Fitting a nanobody to a strand and helical surface of a DUF503 protein

A β-strand lying beside a helical surface poses a mixed chemical problem. The strand's backbone offers hydrogen bonds only to a well-aligned partner, while the surrounding side chains intermingle hydrocarbon with acids and amides. A binder must cover the nonpolar patches without leaving buried polar groups unpaired. Here the target was a DUF503 domain-containing protein from Gammaproteobacteria, and the binder was a nanobody.

Target sequence: MEPPHVGVMTLHFQVYGCETVRDKKRVFAPMRRIWGKEPDLAVAEIADQDDPGLATWSVVTTGPDPQLLQHRLQEVEKAILARIDAPILDTKVEID

Starting nanobody: QVQLQESGGGLVQAGGSLRLSCAASGGRFVPMVMAWFRQAPGKAREFAAGIDTFDGSTDYEDSVKGRFTISRDNAKNTMYLQMNSLKPEDTAVYYCAASASRYIRNVRAEDTWEYWGKGTQVTVSS

Computed backbone of the complex, before any changes:
Amino acid sequence: MEPPHVGVMTLHFQVYGCETVRDKKRVFAPMRRIWGKEPDLAVAEIADQDDPGLATWSVVTTGPDPQLLQHRLQEVEKAILARIDAPILDTKVEID
Amino acid sequence: QVQLQESGGGLVQAGGSLRLSCAASGGRFVPMVMAWFRQAPGKAREFAAGIDTFDGSTDYEDSVKGRFTISRDNAKNTMYLQMNSLKPEDTAVYYCAASASRYIRNVRAEDTWEYWGKGTQVTVSS
């Protein structure tokens, strides 16, 4: 049995038009509702929680093939860009 | 740290072709964008071609467009530069560059790139 690999994608967002953290939570609600419900994904806001102008989210996946993990995370980033009303400032990916 | 190793340089006659390779290894972060820069004798190092390894999009300096093709094999963690119709003015040391940050402010500016190879010499004789 091959050991599992872990892929971690970190997304940094600029958020416009939010005066409060509650406003920001509404913008990012789909993160948990859509991708947080995928059986192969875990999602969390990991930084900038108290700043209504910024958001930093982590998406984690696991599996036996690191190339498939990279492809999965690419698909997820593309879907996030299409659905979340905030531009991505940066994306970084780690695969162990 | 990500380590970059170029290969495939050499001497070639004008009109000929070479294929450069850049193998990436080590480091915690996937190289999200990669590029080839080149430095001709007595000149500053300049951008030649770049690739977003995540979505495959490419960018080329005008002087090489149509002659050079950048590509990536994600399974091998290797970037390639296919150089066709080579001219003496293509003579340079070619450097591989990479960044773990996908959104570089200015891909053509060398100071924004995090990781660099040692370079490989390409010499095009007339």

Residues are numbered sequentially along each chain, not by an antibody scheme. All structures and changes in binding were computed, and none was measured.

In the starting model, the binder's CDR1 and CDR3 loops lay along the target strand from Leu89 to Asp96, and CDR2 met the helical residues Gln70, Leu73, Gln74 and Glu77. Each candidate was made from the working design, the best so far, and compared with it.

1. Arg28Lys, in CDR1, was computed to be flat for binding. The arginine had formed a salt bridge with the target's Glu94, whereas lysine only rested against that residue. This ion pair apparently contributed little, and the working design stood.

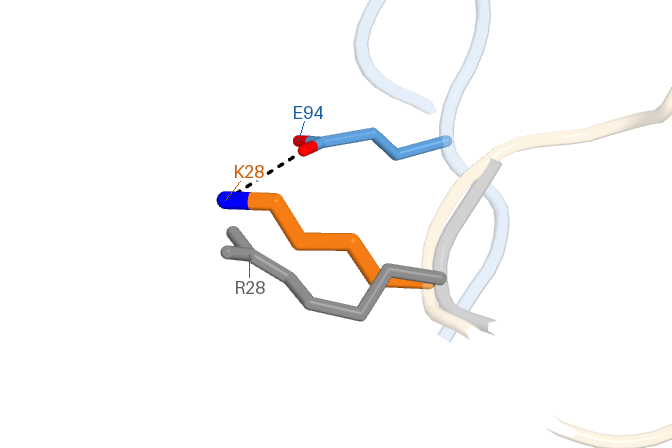
Arg28Lys beside Glu94, with the old side chain gray, the new one orange and target residues blue. Throughout, dashed lines are the polar contacts of just the one model drawn; only those that persist from model to model count as bonds in the text.

2. The Ala100Gln variant, altered in CDR3, was predicted to lose affinity. Alanine had just grazed the target's Thr91 and Lys92, and with glutamine no reliable complex emerged. A longer polar side chain may have been hard to accommodate.

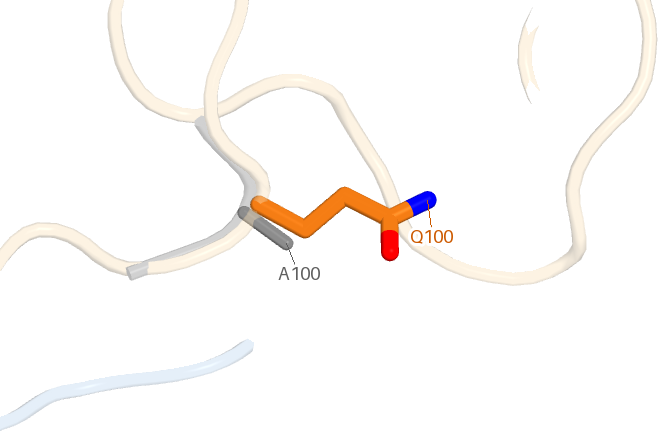
Ala100Gln, with no target residue near enough to be drawn.

3. Introducing Thr53Asp + Phe54Met into CDR2 greatly lowered the predicted affinity. Thr53 had scarcely reached the target's Gln70, but Phe54 had covered Gln70, Leu73, Gln74, Glu77 and Val93. The candidate could not be placed with confidence, and the cost of the added charge could not be separated from that of the lost ring.

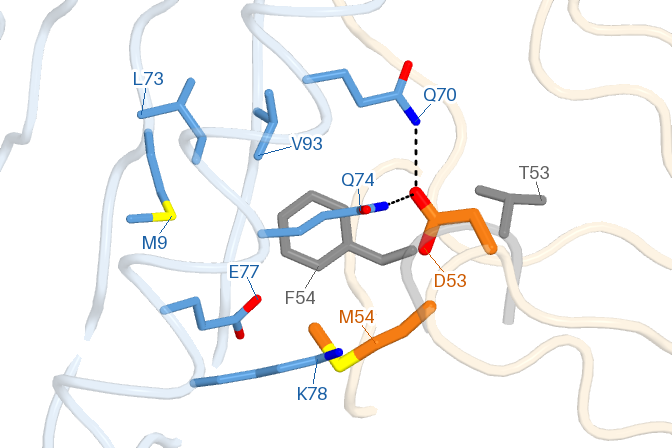
Thr53Asp + Phe54Met amid target residues including Gln70, Leu73, Gln74, Glu77 and Val93.

4. The binder bearing Tyr103His, in CDR3, was modelled as engaging the target far less tightly. Tyrosine had hydrogen-bonded to the target's Glu77 while lying against Ile88, Leu89 and Asp90. Histidine, which gave no dependable pose, was probably too short to do both.

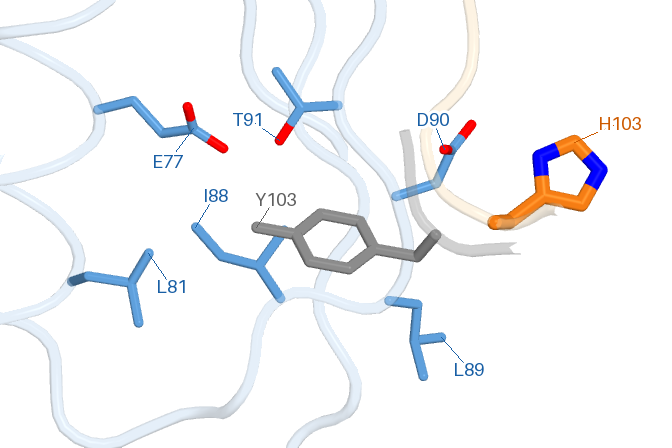
Tyr103His near the target's Glu77, Ile88, Leu89 and Asp90.

5. After Tyr103Val, the predicted affinity was lower, and the binding mode was uncertain. Valine preserved hydrophobic character but had neither the ring's reach nor a hydrogen-bond donor for the target's Glu77.

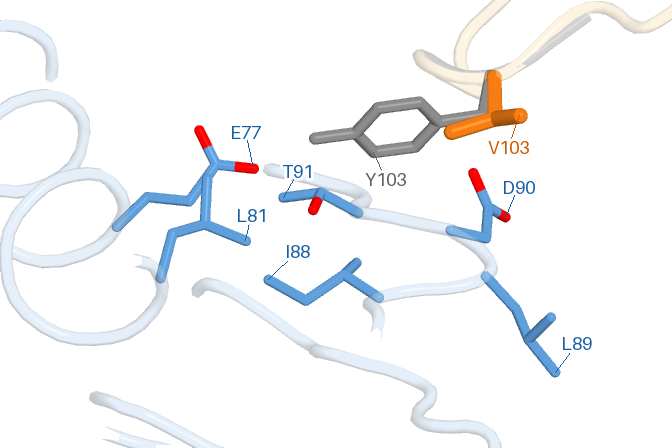
Tyr103Val near the target's Glu77, Leu81 and Ile88.

6. With Arg28Tyr + Ser101Glu, the binder was expected to bind much less tightly, and it found no convincing position. Arg28 had paired with the target's Glu94, and Ser101 in CDR3 had hydrogen-bonded to Asp90. Glutamate beside that aspartate could have been repelled, although neither substitution was tested alone.

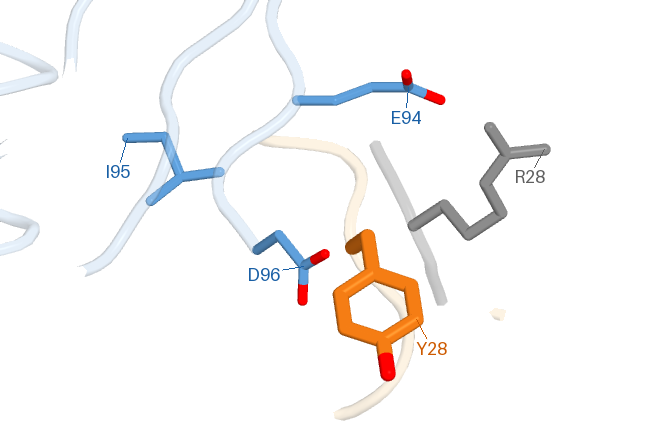
Arg28Tyr beside the target's Glu94, Ile95 and Asp96.

7. Tyr103Ser was computed to be strongly negative for binding and left the complex poorly defined. Serine kept a hydroxyl but lacked the ring that had carried it to the target's Glu77 and covered Ile88 and Leu89. Polarity alone was evidently insufficient.

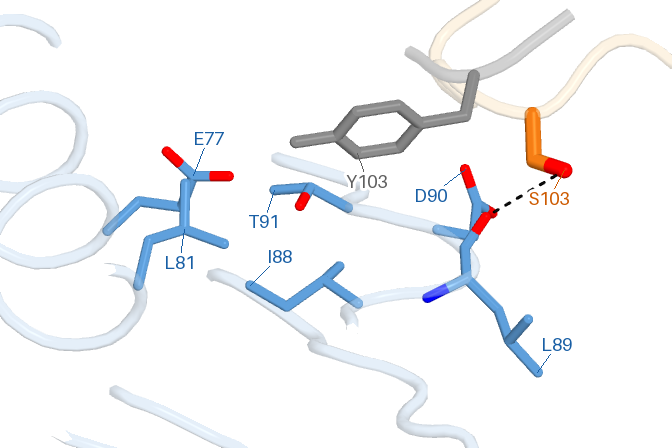
Tyr103Ser near the target's Glu77, Ile88 and Leu89.

8. The Arg28Lys + Phe54Trp variant was predicted to gain affinity and became the working design. Tryptophan kept the phenylalanine's contacts, including a backbone hydrogen bond to the target's Gln74. It also reached Met9 and Thr91 and hydrogen-bonded to Gln70, as suits a broader ring bearing an NH group. Lys28 this time preserved the salt bridge to Glu94. Since Arg28Lys alone had been neutral, tryptophan was the likelier source of the gain.

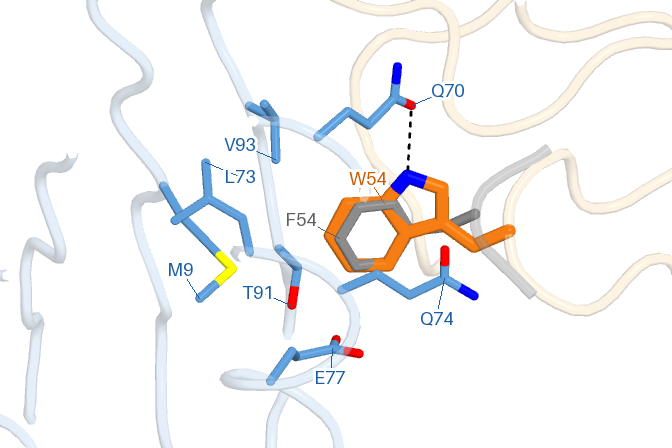
Phe54Trp among the target's Met9, Gln70, Leu73, Gln74, Glu77, Thr91 and Val93.

9. Introducing Trp54Ser + Tyr103Asn sharply lowered the predicted affinity, and no trustworthy pose remained. Small polar groups replaced both the ring that bridged the target's helical face and strand and the ring that linked Glu77 with Ile88. Either loss might have sufficed.

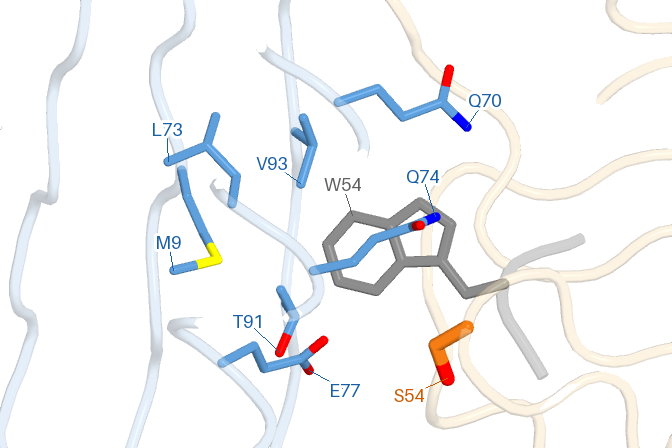
Trp54Ser near the target's Met9, Gln70, Leu73 and Val93.

10. The binder bearing Ala100Leu was expected to engage the target much less tightly than the working design. Alanine's glancing contact with the target's Thr91 and Lys92 gave way to an unresolved binding mode. Glutamine had also been unfavorable, suggesting that size mattered more than polarity.

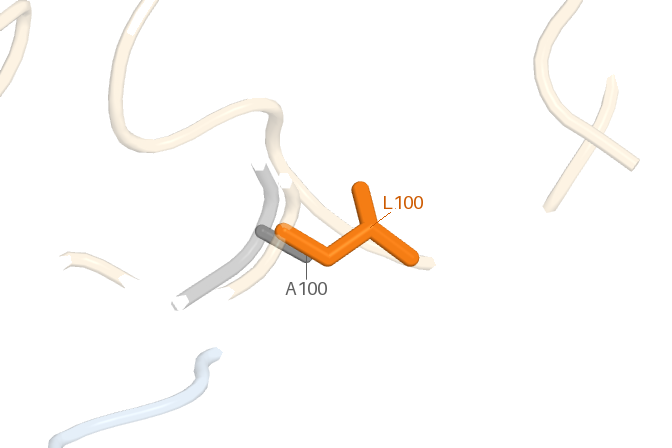
Ala100Leu, with no target residue within drawing range.

11. After Trp54Leu, the predicted affinity was far lower, with no well-defined complex. Leucine was hydrophobic, but it could not donate a side-chain hydrogen bond to the target's Gln70 and was presumably too small to span Leu73, Met9 and Thr91.

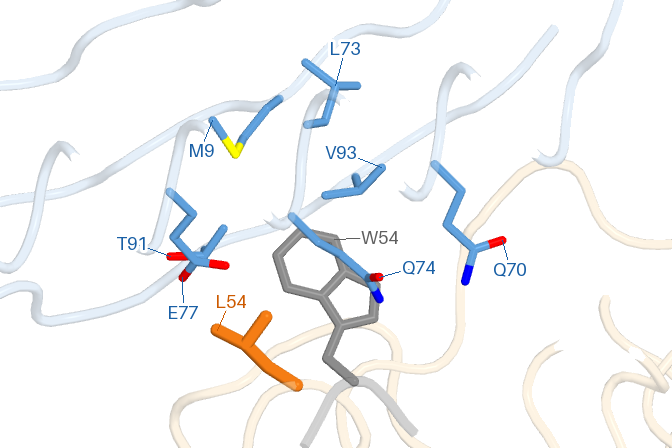
Trp54Leu near the target's Met9, Gln70, Leu73 and Thr91.

12. With Lys28Tyr + Ser101Arg, the binder was expected to bind far less tightly. Tyr28 gave up the salt bridge to the target's Glu94 but lay along Glu94, Ile95 and Asp96, with a backbone hydrogen bond to Ile95. Arg101 touched Asp90 and Lys92 without reproducing serine's hydrogen bond to Asp90, and the binder's Phe29 lost contact with Glu94. Wider contact seemingly did not repay these losses, though neither substitution could be singled out.

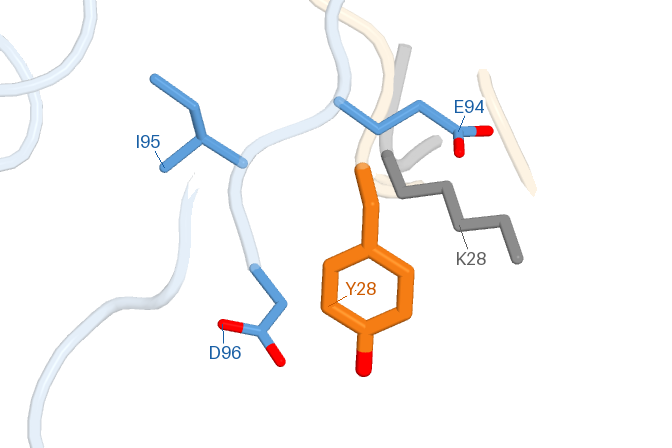
Lys28Tyr alongside the target's Glu94, Ile95 and Asp96.

13. Ala100Phe was computed to be strongly negative for binding. Like alanine, the ring only brushed the target's Thr91 and Lys92, while the binder's Trp54 lost contact with Thr91. The added bulk may have disturbed neighboring loops without gaining useful surface.

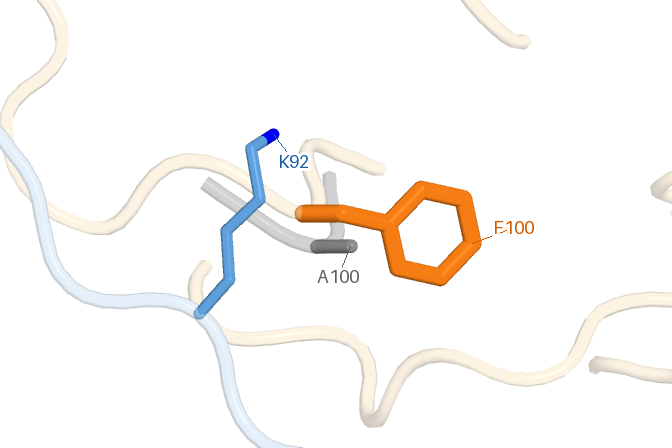
Ala100Phe near the target's Lys92.

14. The Glu114Trp variant, altered in CDR3, was predicted to lose much of its affinity and could not be positioned reliably. Glu114 had made no persistent contact with the target, so the contacts did not explain the result.

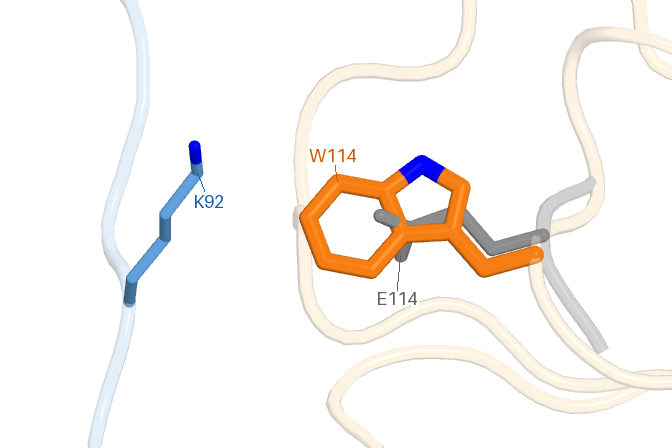
Glu114Trp near the target's Lys92.

15. Introducing Phe29Ala into CDR1 greatly raised the predicted affinity, and this candidate became the working design. Phenylalanine had rested on the target's Glu94, whereas alanine only skimmed Val93 and Glu94. The binder's Lys28 also lost its salt bridge to Glu94. These reduced contacts did not explain the gain, although removing a bulky ring may have let the loop settle along the strand.

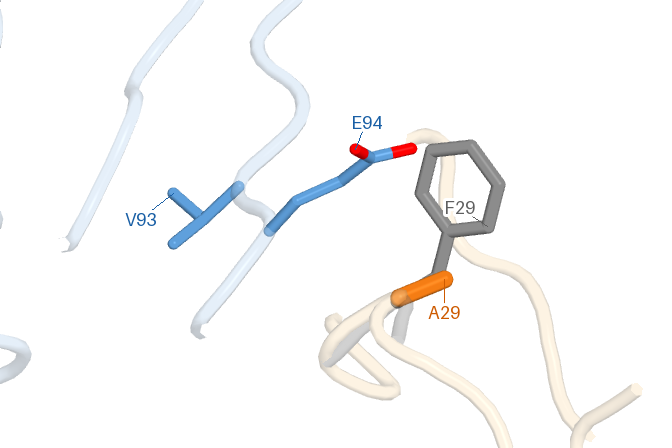
Phe29Ala beside the target's Val93 and Glu94.

16. The binder bearing Val30Ala, in CDR1, was modelled as engaging the target far less tightly. Alanine retained the contact and backbone hydrogen bond with the target's Val93 but no longer reached Gln70 or Ile95. The binder's Trp54 also lost its hydrogen bond to Gln70 and its contact with Thr91. Valine's branches appeared both to cover the strand and to help seat the tryptophan.

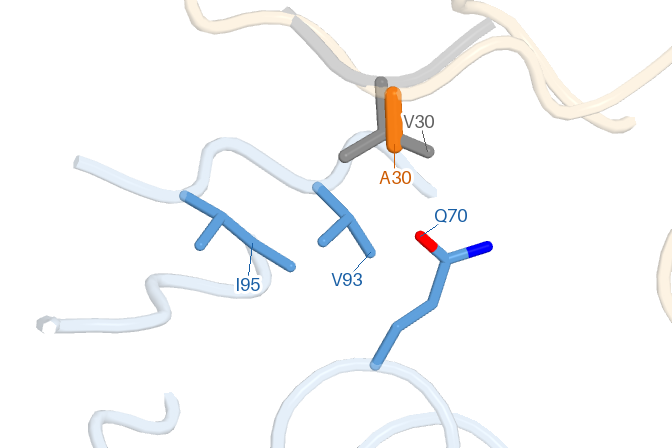
Val30Ala among the target's Gln70, Val93 and Ile95.

17. After Val30Asn, the predicted affinity was much lower, and the pose was in doubt. Asparagine is close to valine in size, but its amide was probably ill suited to the nonpolar surface of the target's Val93 and Ile95.

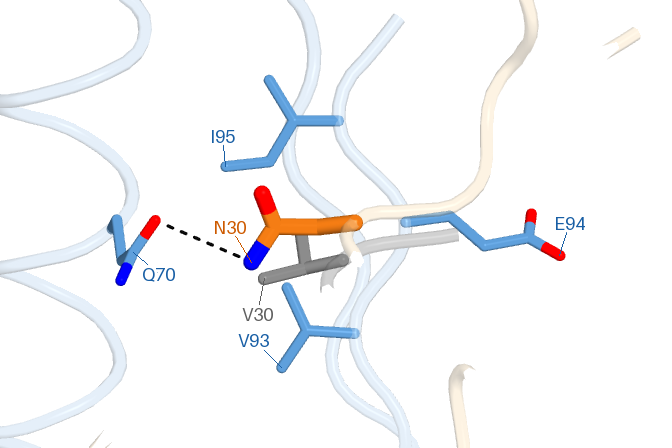
Val30Asn near the target's Gln70, Val93, Glu94 and Ile95.

18. With Trp54Pro, the binder was expected to bind far less tightly. Of the tryptophan's partners on the target, only Gln74 remained, along with its backbone hydrogen bond. The binder's Lys28 also came away from Glu94. This suggested that the position's value lay chiefly in its broad side chain.

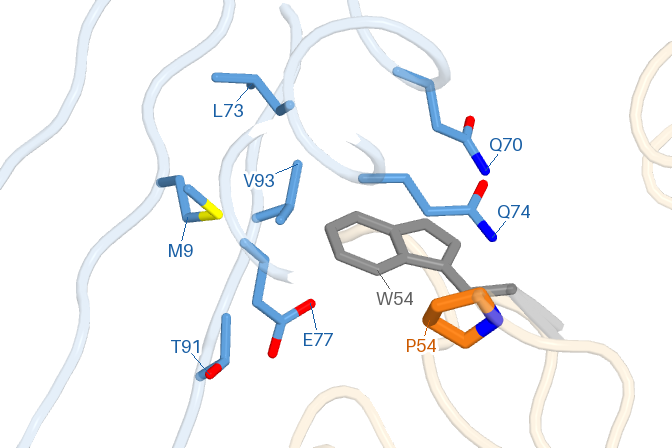
Trp54Pro near the target's Gln70, Leu73, Gln74 and Val93.

The best design overall was candidate 15, carrying Arg28Lys + Phe29Ala + Phe54Trp. Its interface was modelled with confidence, and it was predicted to bind far better than the starting nanobody.

Final nanobody: QVQLQESGGGLVQAGGSLRLSCAASGGKAVPMVMAWFRQAPGKAREFAAGIDTWDGSTDYEDSVKGRFTISRDNAKNTMYLQMNSLKPEDTAVYYCAASASRYIRNVRAEDTWEYWGKGTQVTVSS

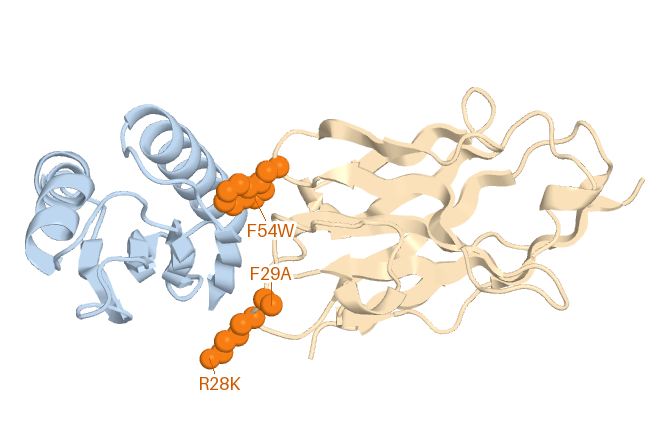
The final complex, with the target pale blue, the binder pale orange and the substituted side chains as orange spheres.

On this target, the predictions favored two aromatic anchors. Binder position 54 did best as tryptophan, spanning the target's helical face and strand and hydrogen-bonding to Gln70. Position 103 did best as tyrosine, covering Ile88 through Thr91 and hydrogen-bonding to Glu77. Position 30 called for a branched nonpolar side chain, valine, against Val93 and Ile95.

Backbone hydrogen bonds from the binder's Lys28, Val30 and Arg102 aligned it with the target's Ile95, Val93 and Thr91, respectively. Arg102 also formed a salt bridge with Glu77, Ser101 hydrogen-bonded to Asp90, and Met32 touched Val93, though none of those three was varied alone. Position 28 accepted lysine or arginine, and its salt bridge appeared dispensable.

The predictions favored alanine at positions 29 and 100. They disfavored shrinking either aromatic anchor, making position 30 smaller or polar, and replacing Glu114 with tryptophan.